A binder for this site has to cover exposed helices rich in leucine, alanine and aromatic side chains, while also accommodating the arginines and lysines along their edge. The target is a HAD family hydrolase from Actinomycetes, possibly a single domain of it, and the binder is a 63-residue minibinder with two helices.

Target: MRRVAMYEAATLEEVWALIDRLAARSLVVDVEPLVALWDTDTATLDAGLDKTMARLESIPGRQSVLFATNSVRRPTALPGLAGARVGYRSSAVKPLRSKGYRELPRPGLVVGDQLATDGALAWRLGFGFVHYAPPRERVPAGPRLLMAFGELLRPLLFRPS

Starting binder: QRPPTEKEIAELEDELGEAWREIERNAALIVESFENGDKEKFAKYSNQFIFYGKIHIKVLLQL

All structures and binding changes here are computed, with each outcome reflecting how a model judges the interface rather than any measurement. Mutations are always in the binder, and each mutant is compared with the baseline, the best design up to that point.

With L63→E, predicted affinity decreases sharply. The binder's terminal leucine lies against target R124, and although glutamate could in principle pair with that arginine, the model finds no reliable binding mode. The useful contact may be with the arginine's hydrocarbon stem.

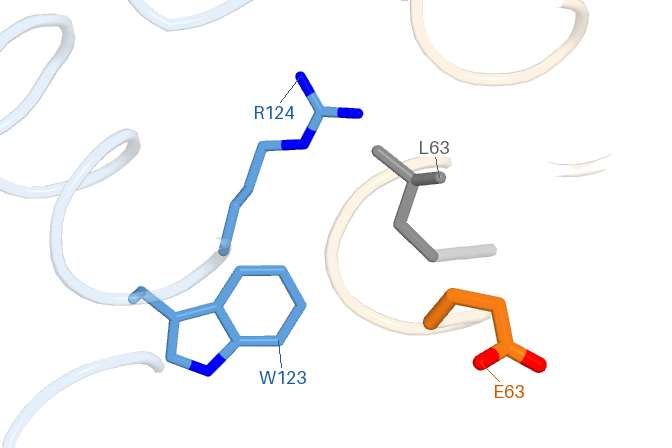
L63→E beside target W123 and R124, with the old side chain in gray, the new one in orange and target residues in blue. These views use one predicted model apiece and draw its polar contacts as dashes; the text follows the consensus of the predictions, so the two can differ.

E13→M with W20→L also brings a large decrease in predicted affinity, leaving the binder's placement uncertain. E13 hydrogen-bonds to target S98 and forms a salt bridge with R124, while W20 spans target A116, T117, L146 and F149. Methionine lacks the charge and leucine the broad ring, so either could be responsible.

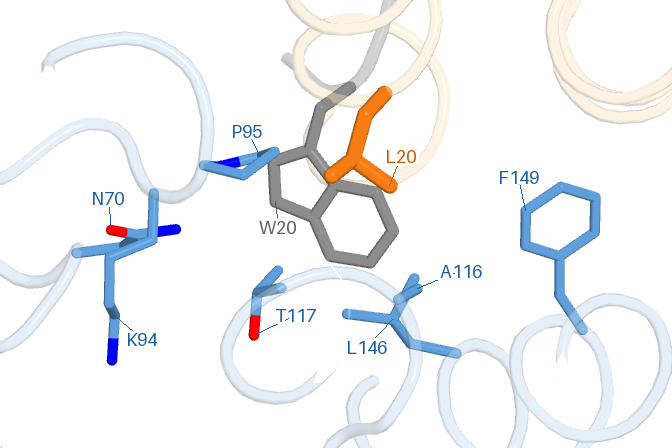
W20→L with target residues including A116, T117, L146 and F149.

For E13→Q plus E18→D, predicted affinity decreases steeply. Q13 still touches target L96 but loses R97, the S98 hydrogen bonds and the R124 salt bridge. Binder D14 and L63 also let go of target R97 and R124, respectively. Position 18 has no steady contact either way, so I suspect the missing charge at 13, though the pair isn't separated.

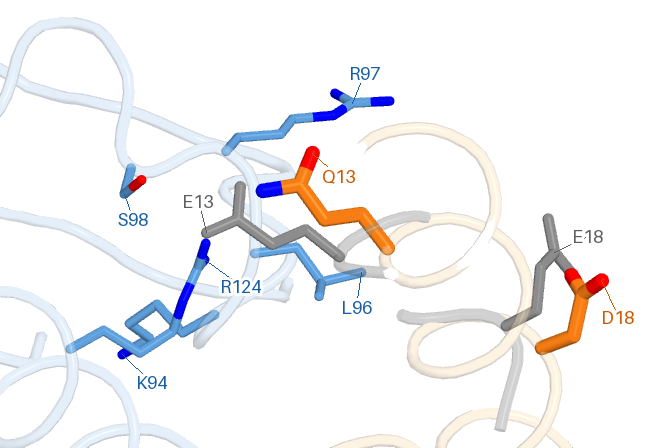
E13→Q and E18→D with target K94, L96, R97, S98 and R124.

Combining E6→L and W20→F decreases predicted affinity substantially. Phenylalanine keeps the tryptophan's partners and adds target P95, and binder E24 reaches L146. However, L6 gives up the salt bridge to target K99, E13 loses its hydrogen bonds to S98, and D14 its bridge to R97. The extra nonpolar contact apparently cannot cover these polar losses.

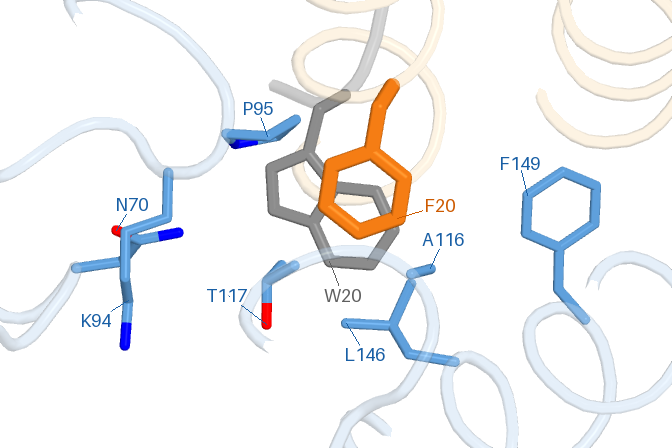
W20→F with target residues including P95, A116, T117, L146 and F149.

I23→M together with G53→W gives a large decrease in predicted affinity. W53 reaches target F149, which glycine only grazed, and L152, while position 23 trades F149 for L146. Binder F49 gains L146 too, but W20 and H56 lose F149 and A27 loses L145. The bulky new ring may be crowding out its neighbours.

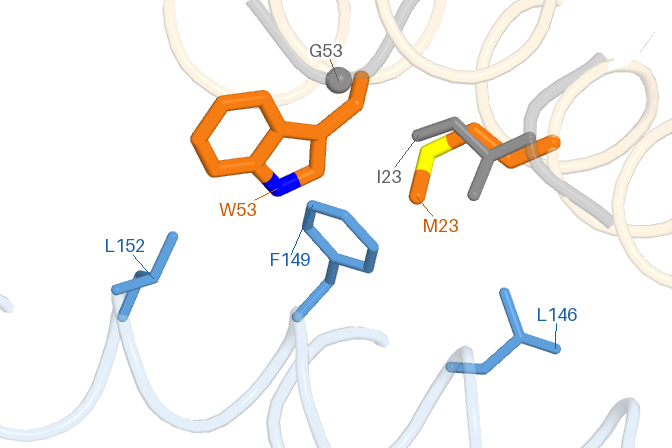
G53→W and I23→M with target L146, F149 and L152.

With K39→A, predicted affinity increases, and this mutant becomes the baseline. Neither side chain touches the target consistently, so the contacts don't explain the gain. Alanine might favor the binder's second helix, or it may help to shed a positive charge when binding a site edged with basic residues.

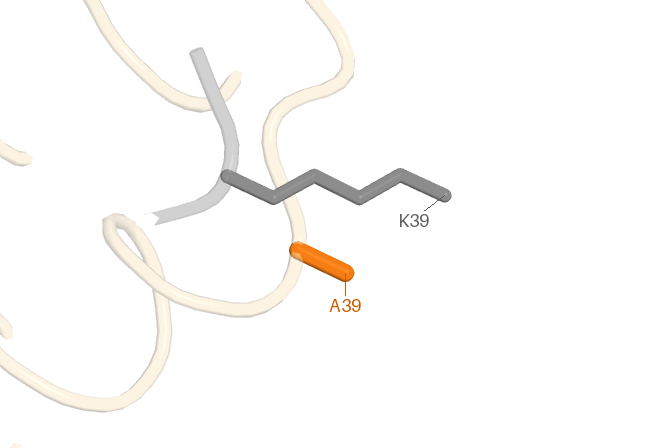
K39→A, with no target residue near enough to be drawn.

L60→Q paired with L63→D decreases predicted affinity heavily, and no dependable complex emerges. In the baseline, L60 sits among target A120, W123 and L153, and L63 rests on R124. Both replacements are polar, which probably suits those nonpolar contacts poorly.

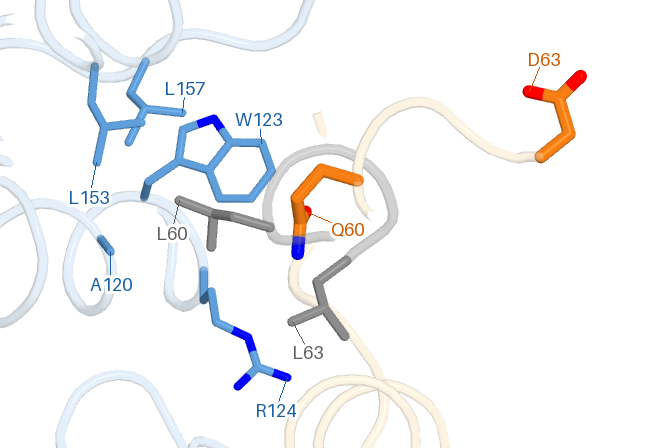
L60→Q and L63→D, overlaid on the baseline pose, with target A120, W123, R124, L153 and L157.

W20→Y alone produces a large decrease in predicted affinity, with no settled binding mode. Tyrosine is aromatic, but it offers less surface than tryptophan and brings a hydroxyl toward the mostly nonpolar patch of target A116, T117, L146 and F149. The size and shape of the ring seem to matter here.

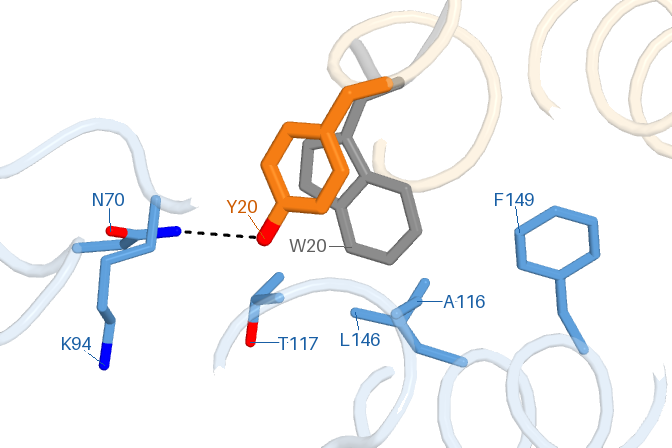
W20→Y with target residues including A116, T117, L146 and F149.

For E13→R with V31→A, predicted affinity decreases greatly and the model cannot place the binder with confidence. Arginine puts a positive charge where E13 paired with target R124, so repulsion is plausible. Alanine also shortens the side chain that touched target A141, and may share the blame.

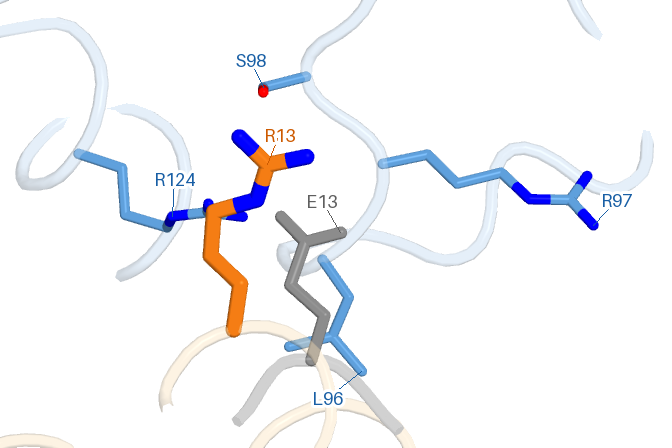
E13→R with target L96, R97, S98 and R124.

G17→P plus L60→K sends predicted affinity far down, again without a reliable complex. G17 only brushes target L96, but proline in mid-helix removes a backbone hydrogen bond and can cause a kink. Lysine brings a charge to the nonpolar patch of target A120, W123 and L153. Either could be enough.

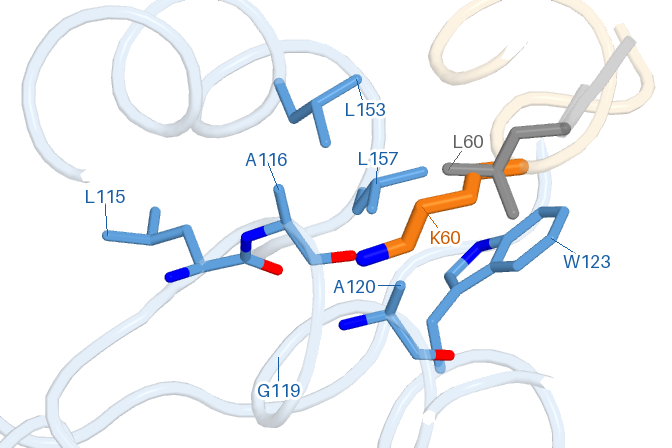
L60→K, overlaid on the baseline pose, with target residues including A120, W123, L153 and L157.

After L61→E, predicted affinity decreases sharply and the binding mode is unresolved. L61 makes only glancing contact with target W123, L156 and L157, but all are hydrophobic. A carboxylate there would probably lose some water without gaining a partner.

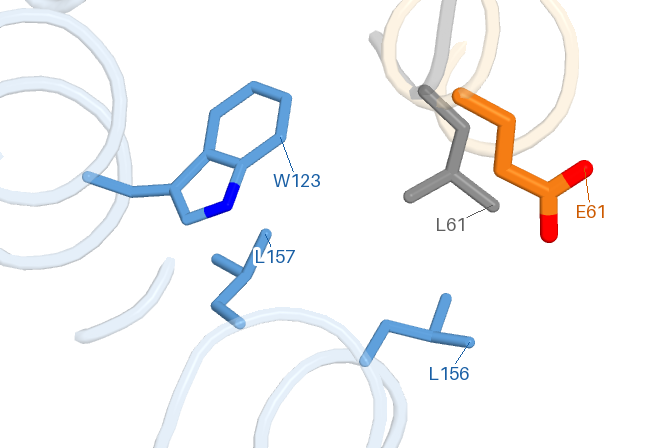
L61→E with target W123, L156 and L157.

L60→I decreases predicted affinity by a wide margin, leaving no trustworthy placement. Isoleucine is as large and as hydrophobic as leucine, but it branches next to the backbone. That shape may fit badly among target A120, W123 and L153, or sit less comfortably in the binder's helix.

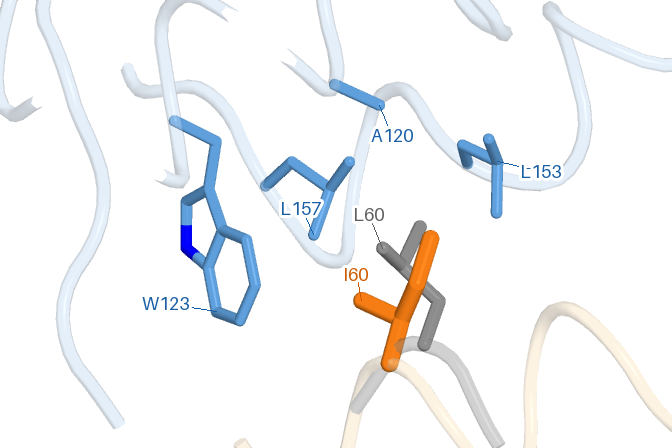
L60→I with target A120, W123, L153 and L157.

V31→P with G53→S yields a large decrease in predicted affinity. Proline keeps the contact with target A141, and serine meets F149 more fully than glycine did, but binder F49 loses F149. Proline may distort the first helix, or serine may intrude where there is little room.

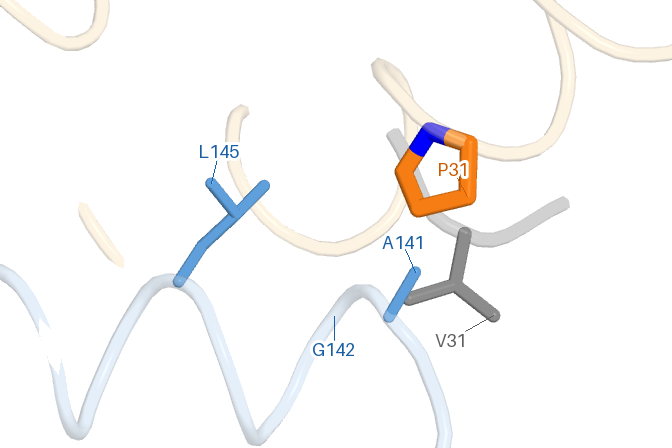
V31→P with target A141, G142 and L145.

With A10→S and H56→F, predicted affinity increases, and both carry forward into the baseline. F56 keeps histidine's contacts with target A116 and F149 and adds L96, plausibly because a nonpolar ring suits this surface. S10 skims target R97, where alanine had no steady contact, and binder E13 gains contact and a salt bridge with R97. Either mutation could contribute.

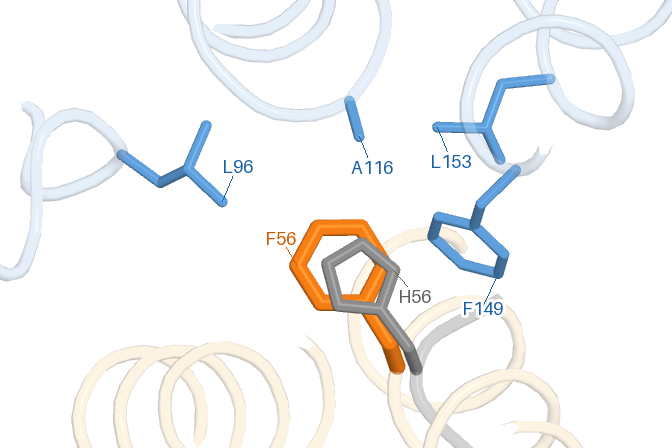
H56→F with target L96, A116, F149 and L153.

Predicted affinity increases for P4→L with I23→L, and this mutant takes over as the baseline. Position 4 has no steady contact before or after, L23 touches target F149 just as isoleucine did, and binder F49 picks up L146. Leucine at 23 may let the helices settle more snugly, though the pair doesn't isolate that effect.

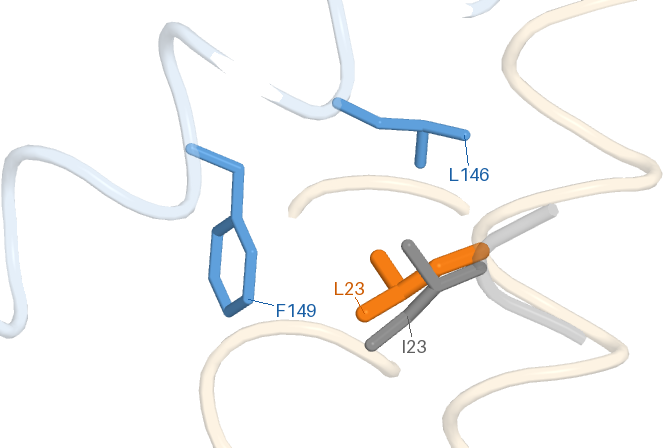
I23→L with target L146 and F149.

F49→Y together with L63→K causes a steep decrease in predicted affinity, with no convincing complex. F49 lies across target L145, L146 and F149, where a hydroxyl could be awkward to bury. Lysine replaces the leucine against target R124 with a like charge. As with the acidic replacements at 63, losing leucine's nonpolar contact may be part of the cost.

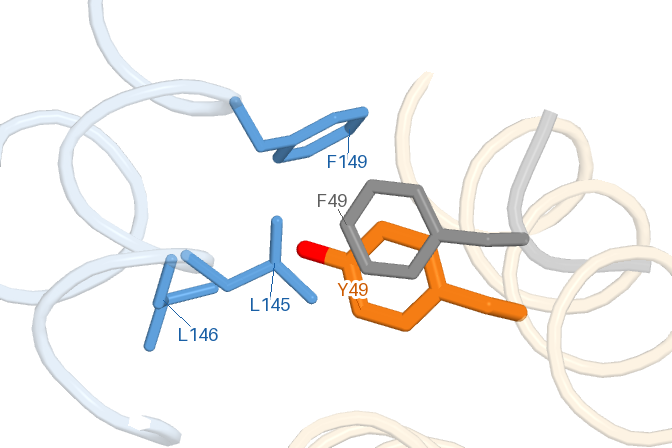
F49→Y with target L145, L146 and F149.

The best design overall carries P4→L, A10→S, I23→L, K39→A and H56→F. Its modelled interface is confident, and its predicted affinity is far above that of the starting binder.

Final binder: QRPLTEKEISELEDELGEAWRELERNAALIVESFENGDAEKFAKYSNQFIFYGKIFIKVLLQL

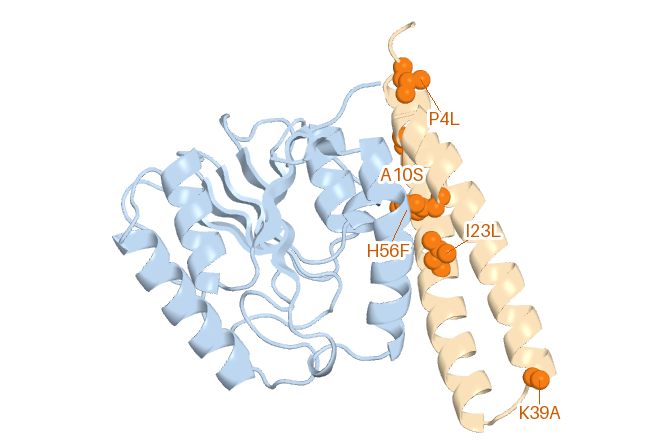
The final complex, with the target in pale blue, the binder in pale orange and side chains that differ from the start as orange spheres.

The predictions favor a closely fitted hydrophobic face centred on target F149, which binder W20, L23, F49, F56 and I57 surround. Tryptophan is preferred at 20, where it also reaches target Q114, A116, T117 and L146, and phenylalanine works at 49 and 56. Binder A27, I30 and V31 extend the nonpolar face over target L145, L146 and A141. At the other end, the predictions favor leucine at 60 against target A120, W123, R124, L153 and L157, with leucines at 61 and 63 as well. The polar edge appears to want glutamate at 13, hydrogen-bonding to target S98 and pairing with R124.

The clearest things to avoid, each tested alone, are glutamate at 61 or 63, isoleucine at 60 and tyrosine at 20. Paired mutations also argue, less directly, against removing the negative charge at 13, putting polar side chains at 49 or 60, enlarging G53 and placing proline inside the first helix.